Recognition of a Rhodococcus single-stranded DNA-binding protein by an antibody Fv

The target is a single-stranded DNA-binding protein from Rhodococcus, one of a class that coats and protects unpaired DNA.

Target sequence: MALANLSGKGFIIGEIELKFIGDRPVANFPVAFNKDKKNESTGQWEKDKSAVIRCAAWGPLAEFVKENFDAKTEIELSGEFYIRPYEKDGETRQSAELTVRTVSSPIPKRKSNNDAPADPWGSA

Starting Fv: VH: EVQLQQSGAELVRAGSSVKMSCKASGYTFTNYAINWVKQRPGQGLEWIGYIYPKTGNTKYNEKFKGKTTLTVDKSSSTAYMQLRSLTSEDSAVYFCARAPYQYDTASLDYWGQGTTLTVSS VL: DIQMTQTTSSLSASLGDRVTISCRASQDIEDSVNWYQQKPDGTVSLLIYYASDLQSGVPSRFSGSGSGTDYSLTISNLEQEDIATYFCQQAFVYPFTFGGGTKLEIK

This is the structural model for those sequences.
């Protein structure tokens, strides 16, 4: 049996917390995934759907994320998605969780003027 | 096609420094960490550290802290490793290798051809 | 640091054979192991990542298996081009560490 995979481009909206459980680091951080839609009547973009997911990265990836990403940073990631129940104030609550498997920086869209070849590295 | 082209072999005297290069092509240079690996003749592999070109941040194996400095030049898609205070223990082949950002599988998916360093006394 | 041990330093096998190379970690590494091939000319390539996932472009005669502390690389139907030294590497925690290598020769 395997959990569902989730992948996408999101936005880190809170602090990246790095801690160690024994020798193994874990980074916890909230990521917002938003989908906008274009209003056909006005031509303007508006929010359609959104999710905030608590992401956990382990091991070397945890340290990498802590060192190389910040709050207010775009992030492309994938991982195993699940819902975790927990108790708070006598109530059972649910948290959307992602165990991160892959991380990358989003590739910016490139402009084609200046006759430069299409080169993804040039936008960094 | 992803390629990492390393600078040529070096013969240097003990006590000096050397700087070798690793030129990347075929991918977005700033999106992948560049790792460096040491291989002494007839021996295994030792991880030196990485540099993430987008941020310039580095992580070193403690064994190589003080010995090595990792840098990048984003405009030329080139990573550099400087070794200082050279001794015969530094004679080795040095590889650069790219790492995708995959947790638990921080694998080195493409390697340079290696740079041979010979340190003479 | 996690020690990776390849107890067999060299192997000889015939073309067409099935060969298994072993690697042991000093602690549970939760499948965070990669396998590399170094050809005689020094060229290094990734074969297997995350214990059993085949890198793109690697022939399907290569496979990885294992769990916990014990991992293996298997080469089925050995070919001449498989003459190389094979290294395991843990990616569970920094610093990354490698096994000592297993040199494969074809008799």
């Amino acid at each position: 049996m395997a959990l569902a995979n989730l992948s996408g481009k999101g936005f880190i909206i809170g602090e990246i917390e790095l801690k160690f459980i024994g020798d193994r680091p874990v980074a916890n951080f909230p990521v917002a995934f938003n989908k906008d839609k274009k209003n056909e009547s006005t031509g303007q973009w508006e929010k359609d759907k959104s999710a905030v997911i608590r992401c956990a990265a382990w091991g070397p990836l945890a340290e990498f994320v802590k060192e190389n990403f910040d709050a207010k940073t775009e992030i492309e990631l994938s991982g195993e998605f699940y819902i975790r129940p927990y108790e708070k104030d006598g109530e059972t609550r649910q948290s959307a969780e992602l165990t991160v498997r892959t991380v990358s920086s989003p590739i910016p869209k490139r402009k084609s003027n200046n006759d430069a070849p299409a080169d993804p590295w040039g936008s960094a | 096609e992803v390629q990492l082209q390393q600078s040529g072999a070096e013969l240097v005297r003990a006590g000096s420094s050397v700087k070798m290069s690793c030129k990347a092509s075929g991918y977005t240079f700033t999106n992948y960490a560049i790792n460096w690996v040491k291989q002494r003749p007839g021996q295994g592999l030792e991880w030196i550290g990485y540099i993430y070109p987008k941020t310039g941040n580095t992580k070193y194996n403690e064994k190589f802290k003080g010995k090595t400095t990792l840098t990048v030049d984003k405009s030329s898609s080139t990573a550099y490793m400087q070794l200082r205070s050279l001794t015969s223990e530094d004679s080795a082949v040095y590889f650069c290798a790219r790492a995708p950002y995959q947790y638990d599988t921080a694998s080195l998916d493409y390697w340079g051809q290696g740079t041979t360093l010979t340190v003479s006394s | 640091d996690i020690q990776m041990t390849q107890t067999t330093s060299s192997l000889s096998a015939s073309l067409g054979d099935r060969v298994t190379i072993s690697c042991r970690a000093s602690q549970d590494i939760e499948d965070s192991v990669n396998w590399y091939q170094q050809k005689p000319d020094g060229t290094v390539s990734l074969l297997i990542y995350y214990a059993s996932d085949l890198q793109s472009g690697v022939p399907s005669r290569f496979s990885g298996s294992g769990s916990g502390t014990d991992y293996s690389l298997t080469i089925s139907n050995l070919e001449q081009e498989d003459i190389a030294t094979y290294f395991c590497q843990q990616a569970f925690v920094y610093p990354f560490t490698f096994g000592g290598g297993t040199k494969l020769e074809i008799k």

The site combines a helical face, running from Pro60 to Asn68, with a strand from Arg101 to Ser104, the loop after it, and a patch around Arg24. Antibody residues carry the prefix H: for the heavy chain or L: for the light, target residues carry none, and numbering is sequential along each chain. All structures and outcomes described here are computed, and none has been measured.

In the starting design, the first lead, CDR-H2 meets Glu63, Phe64, Glu67 and Asn68, while CDR-H3 forms backbone hydrogen bonds with the strand. The light chain covers Arg24, Pro60 and Glu63.

The first variant changes H: asparagine 31 to lysine and H: tyrosine 101 to phenylalanine, a pair predicted to be tolerated, leaving the lead as it is. In CDR-H1, H:Asn31 grazes Ser105, whereas the lysine rests against Ile107. In CDR-H3, H:Phe101 keeps the tyrosine's contact with Phe64 and its backbone bond to Val103, but no longer packs against Val103 and Ser104. The edits may each be neutral, or they may cancel.

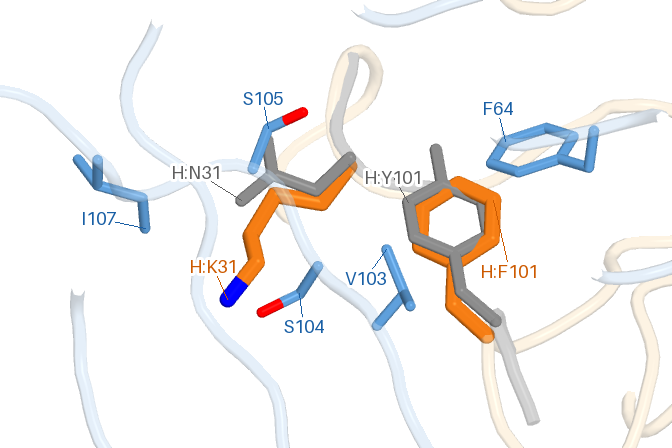
H:Tyr101 to Phe and H:Asn31 to Lys, with old side chains gray, new ones orange, and target residues including Phe64, Val103 and Ile107 blue. In every panel, a dashed line is a polar contact in that particular model; some don't hold up in repeat predictions, and the text doesn't count them.

Changing H: tyrosine 103 to threonine in CDR-H3 leaves predicted affinity about level, and the edit is not kept. The tyrosine lies against Leu61 and Arg101 and bonds to the Arg101 backbone; threonine touches Thr102 instead. New backbone bonds from H:Gln102 to Val103 and from H:Asp104 to Arg101 may compensate.

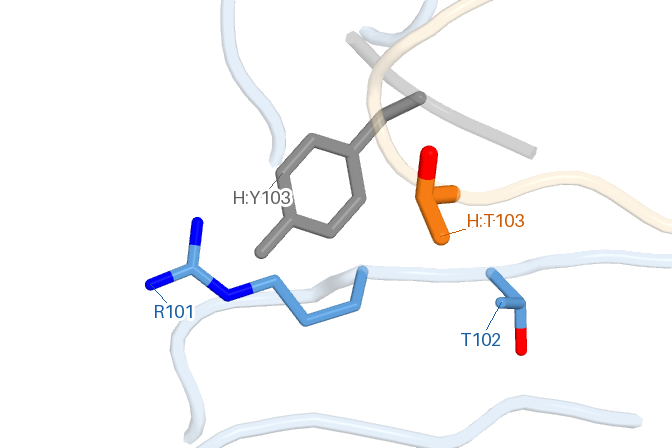
H:Tyr103 to Thr beside Arg101 and Thr102, with the old binder superposed on the new pose.

The edit of L: phenylalanine 92 to valine in CDR-L3 is predicted to be severely damaging. The ring lies against Arg24, and with valine the complex cannot be modelled reliably. An aromatic face suits the flat, charged end of arginine, which a short, branched side chain probably cannot cover.

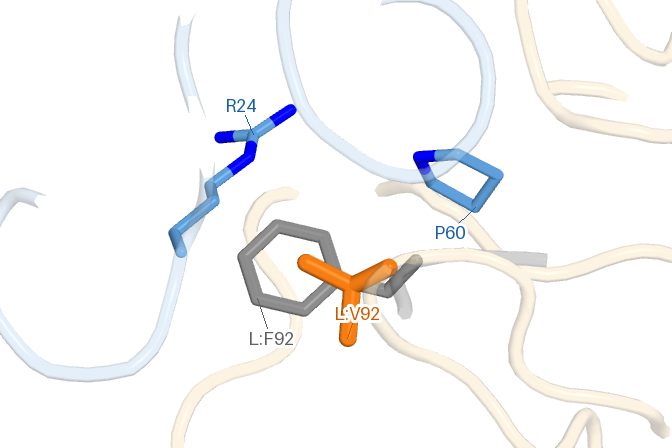
L:Phe92 to Val near Arg24 and Pro60.

A variant combining H: phenylalanine 29 to glycine with H: tyrosine 103 to proline ranks far worse, and its placement is uncertain. H:Phe29 has no persistent target contact but may support CDR-H1 from within. Proline lacks an amide hydrogen and could disrupt backbone pairing with Arg101. Either edit could be responsible.

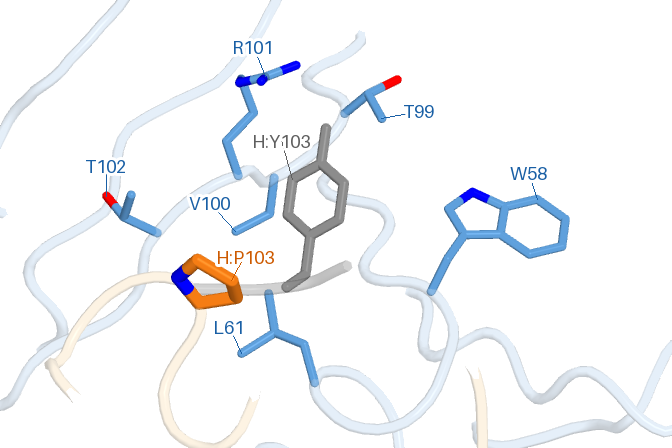
H:Tyr103 to Pro near Leu61 and Arg101, with the variant superposed on the earlier pose.

Changing H: phenylalanine 29 to asparagine together with L: valine 93 to leucine brings a large predicted loss, with no dependable binding geometry. L:Val93 in CDR-L3 only brushes Asp23, Arg24 and Pro60. Both variants lacking H:Phe29 fare badly, which suggests a structural role, although neither isolates it.

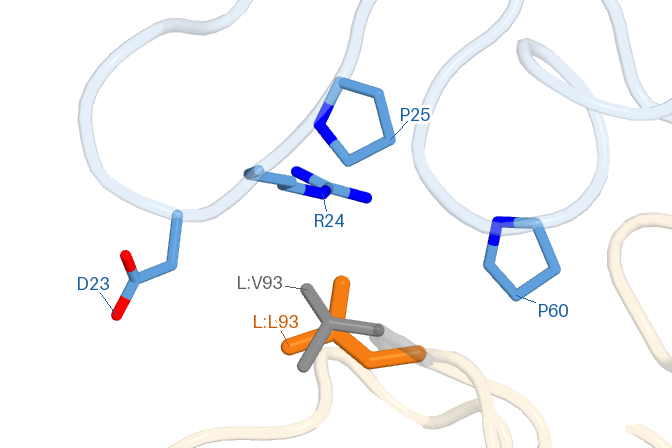
L:Val93 to Leu near Asp23, Arg24 and Pro60.

Pairing H: asparagine 31 to lysine with L: valine 93 to arginine gives a better predicted binder, which becomes the current lead. In place of a glancing contact with Ser105, H:Lys31 forms a salt bridge with Glu76 and lies against Ser104. L:Arg93 only skims Asp23 and Pro60. Elsewhere, H:Thr28 reaches Ile107, H:Tyr52 bonds to the Ser105 backbone, and H:Tyr101 meets Pro60. Both edits put positive charge near an acidic residue, a plausible benefit, but their shares cannot be separated here.

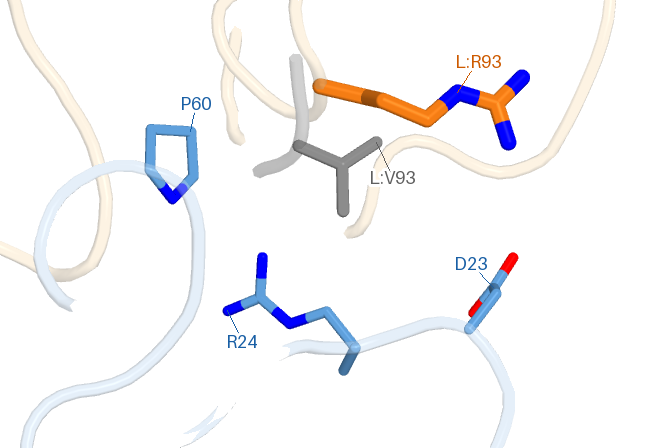
L:Val93 to Arg near Asp23, Arg24 and Pro60.

With H: proline 100 to tyrosine in CDR-H3, predicted affinity decreases. Neither residue holds a steady contact with the target, so the effect is probably indirect, through the loop shape that proline restrains. The light chain gains contacts with Asp23, Arg24 and Glu63, but H:Thr28 leaves Ile107, and hydrogen bonds from H:Tyr50 to Glu67 and from H:Tyr52 to the Ser105 backbone disappear.

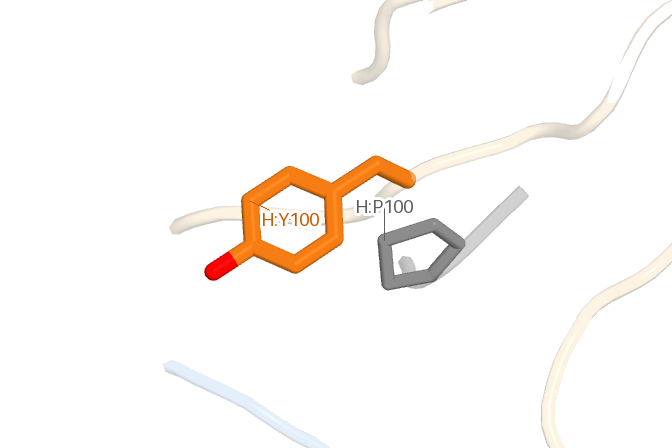
H:Pro100 to Tyr, with no target residue close enough to draw.

The edit of L: arginine 93 to threonine is predicted to be tolerated, and the current lead keeps arginine. Threonine retains the faint contact with Pro60 and loses that with Asp23. Positive charge therefore seems dispensable at this position.

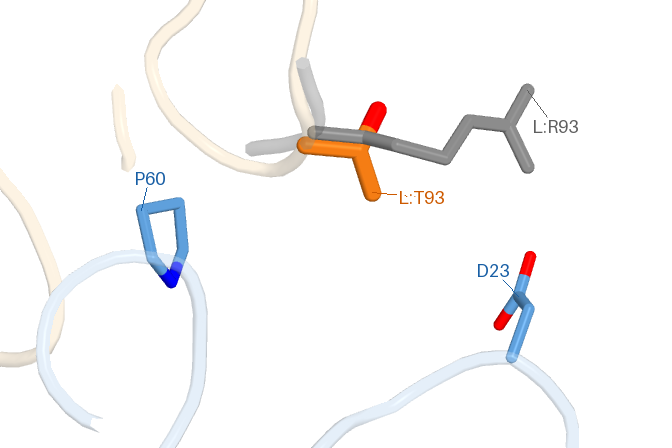
L:Arg93 to Thr near Asp23 and Pro60.

A variant with H: tyrosine 101 to leucine and H: aspartate 104 to asparagine is a poorer predicted binder. In the current lead, H:Tyr101 covers the hydrophobic patch of Pro60, Leu61 and Phe64, while H:Asp104 forms salt bridges with Arg24 and Arg101 and touches Trp58. The variant docks differently: leucine meets Phe64 and Asn68 and bonds through its backbone to Ser105, and asparagine makes no lasting contact. The rearrangement obscures what each edit costs.

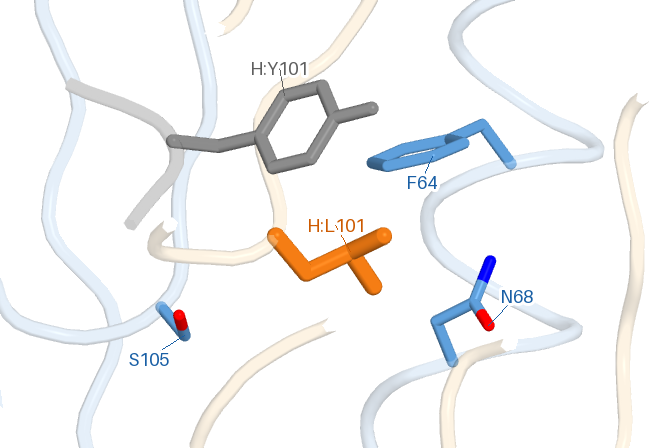
H:Tyr101 to Leu near Phe64, Asn68 and Ser105, with the old binder superposed on the new pose.

Changing H: lysine 31 to leucine is predicted to be damaging. Leucine settles against Ile107, giving up the Glu76 salt bridge and the Ser104 contact. The antibody shifts, and although H:Lys54 gains a hydrogen bond to Ser105, the contacts acquired earlier by H:Thr28, H:Tyr52 and H:Tyr101 are lost. Lysine apparently helps set the alignment of the wider interface.

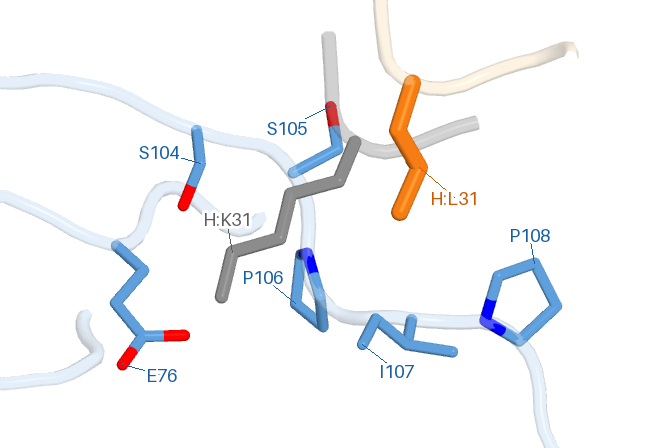
H:Lys31 to Leu near Glu76, Ser104 and Ile107.

At the same position, H: lysine 31 to tyrosine ranks far worse than the current lead and yields no trustworthy model of the complex. Tyrosine cannot replace the charge pairing with Glu76, and its rigid ring may fit poorly beside Ser104.

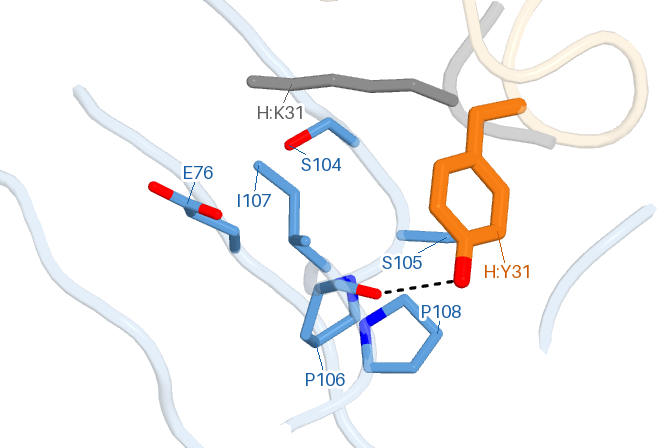
H:Lys31 to Tyr near Glu76, Ser104 and Ile107.

For L: tyrosine 94 to proline in CDR-L3, the predicted loss is large. The tyrosine rests on Pro60 and Glu63 at the start of the helix, whereas the variant has no well-defined position on the target. Proline removes that broad surface and may also distort the loop.

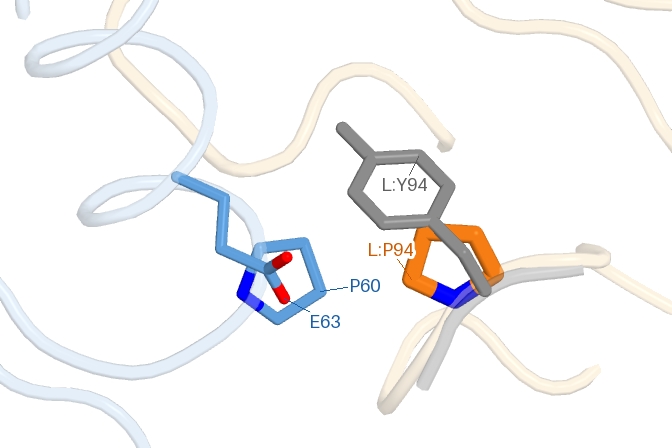
L:Tyr94 to Pro near Pro60 and Glu63, with the variant superposed on the earlier pose.

When H: tyrosine 101 to leucine is made alone, predicted affinity decreases sharply, and the binding mode is unresolved. Hydrophobicity by itself seems insufficient to replace a ring spanning Pro60, Leu61 and Phe64. The same edit costs less alongside H:Asn104, which hints that the two positions interact.

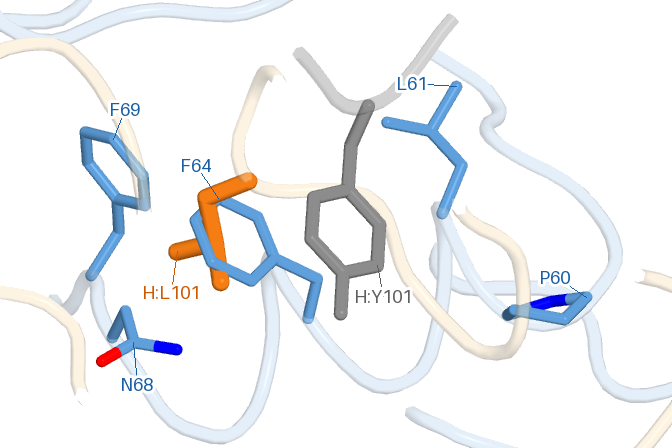
H:Tyr101 to Leu near Pro60, Leu61 and Phe64, with the variant superposed on the earlier pose.

Combining H: threonine 55 to isoleucine with H: tyrosine 103 to lysine gives a much poorer predicted binder that cannot be placed with confidence. H:Thr55 in CDR-H2 touches Asn68 and makes a hydrogen bond to it that an isoleucine side chain cannot supply. Lysine, meanwhile, would put positive charge where the tyrosine lies against Arg101. Either change, or both, could explain the loss.

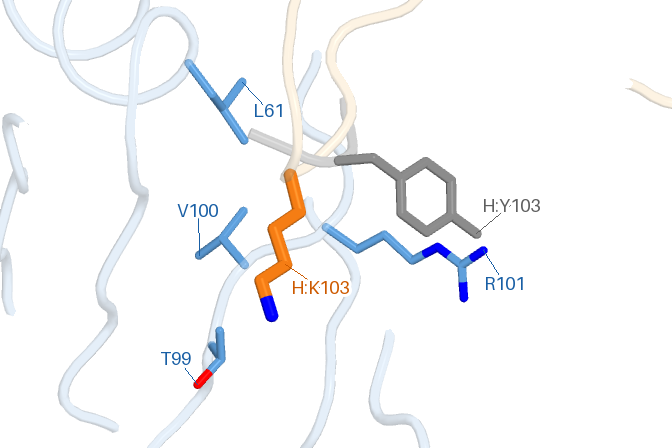
H:Tyr103 to Lys near Leu61 and Arg101.

The variant carrying H: tyrosine 101 to histidine ranks worse. Histidine makes a backbone hydrogen bond to Thr102 but no longer covers Pro60, Leu61 and Phe64, and the salt bridge from H:Asp104 to Arg101 is lost. A smaller, more polar ring appears less suited to this hydrophobic patch.

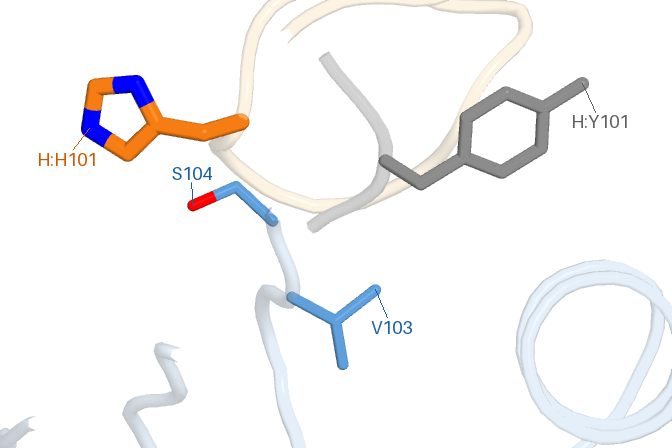
H:Tyr101 to His near Val103 and Ser104, with the old binder superposed on the new pose.

Changing H: aspartate 104 to glycine in CDR-H3 is predicted to be advantageous, and this variant becomes the current lead. The salt bridges with Arg24 and Arg101 and the Trp58 contact give way to a hydrogen bond between the glycine and Arg101 backbones. Glycine's flexibility may ease pairing with the strand, and the salt bridges may have been worth little after the cost of stripping water from the charges.

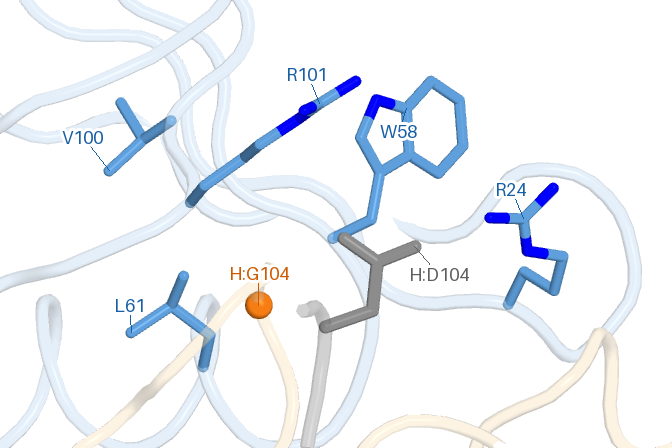
H:Asp104 to Gly near Arg24, Trp58 and Arg101.

The edit of H: tyrosine 103 to asparagine brings a predicted gain and is carried forward. Asparagine keeps the backbone bond to Arg101 and drops the packing against it. The contacts alone do not explain the gain, although the earlier threonine variant also suggests that the ring is unnecessary.

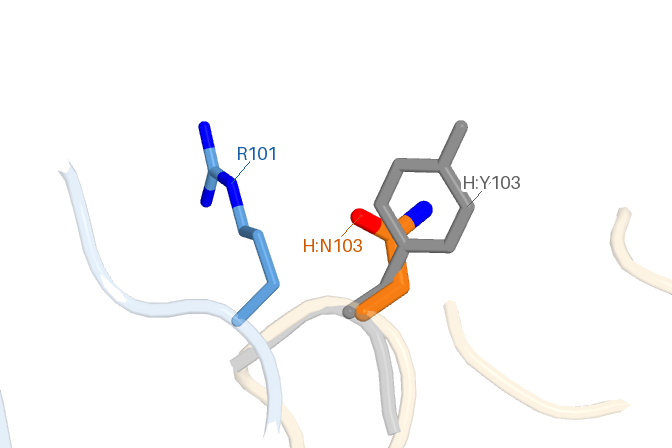
H:Tyr103 to Asn beside Arg101.

This last variant is the best overall. It carries H:Lys31, H:Asn103, H:Gly104 and L:Arg93, ranks far better than the starting design, and has a confidently modelled interface. In that model L:Arg93 forms a salt bridge with Asp23, while H:Lys31 lies against Ser104 without its bridge to Glu76, so the lysine's value may not rest on that pairing alone.

Final Fv: VH: EVQLQQSGAELVRAGSSVKMSCKASGYTFTKYAINWVKQRPGQGLEWIGYIYPKTGNTKYNEKFKGKTTLTVDKSSSTAYMQLRSLTSEDSAVYFCARAPYQNGTASLDYWGQGTTLTVSS VL: DIQMTQTTSSLSASLGDRVTISCRASQDIEDSVNWYQQKPDGTVSLLIYYASDLQSGVPSRFSGSGSGTDYSLTISNLEQEDIATYFCQQAFRYPFTFGGGTKLEIK

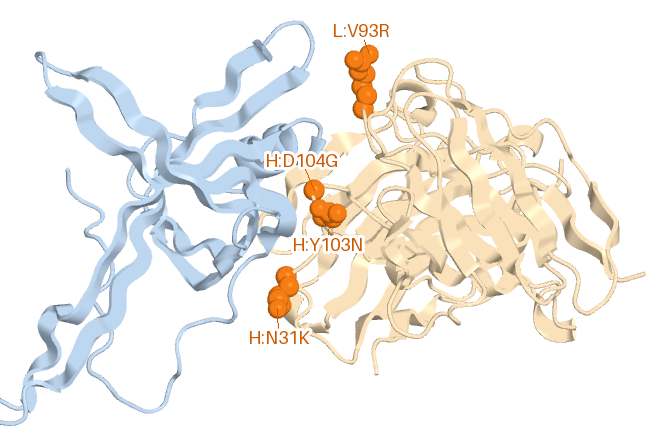
The whole final complex, with the target pale blue, the antibody pale orange, and side chains that differ from the start as orange spheres.

The predictions favor a binder that sets aromatic rings against the helix and Arg24 while pairing its backbone with the strand. H:101 is best served by tyrosine over Pro60, Leu61 and Phe64, with phenylalanine tolerated in one paired edit. L:Phe92 covers Arg24, and L:Tyr94 covers Pro60 and Glu63. At H:103 and H:104, asparagine and glycine, both bonding to the Arg101 backbone, are preferred over the original ring and acid. Lysine is favored at H:31, whereas L:93 accepts arginine or threonine. CDR-H2 retains a polar network in which H:Tyr50, H:Thr55, H:Asn57 and H:Lys59 engage Glu63, Glu67 and Asn68, though none of these is tested alone.

The predictions disfavor leucine or histidine at H:101, leucine or tyrosine at H:31, valine at L:92, proline at L:94, and tyrosine in place of H:Pro100. Paired edits also advise caution over replacing H:Phe29 or H:Thr55, and over proline or lysine at H:103.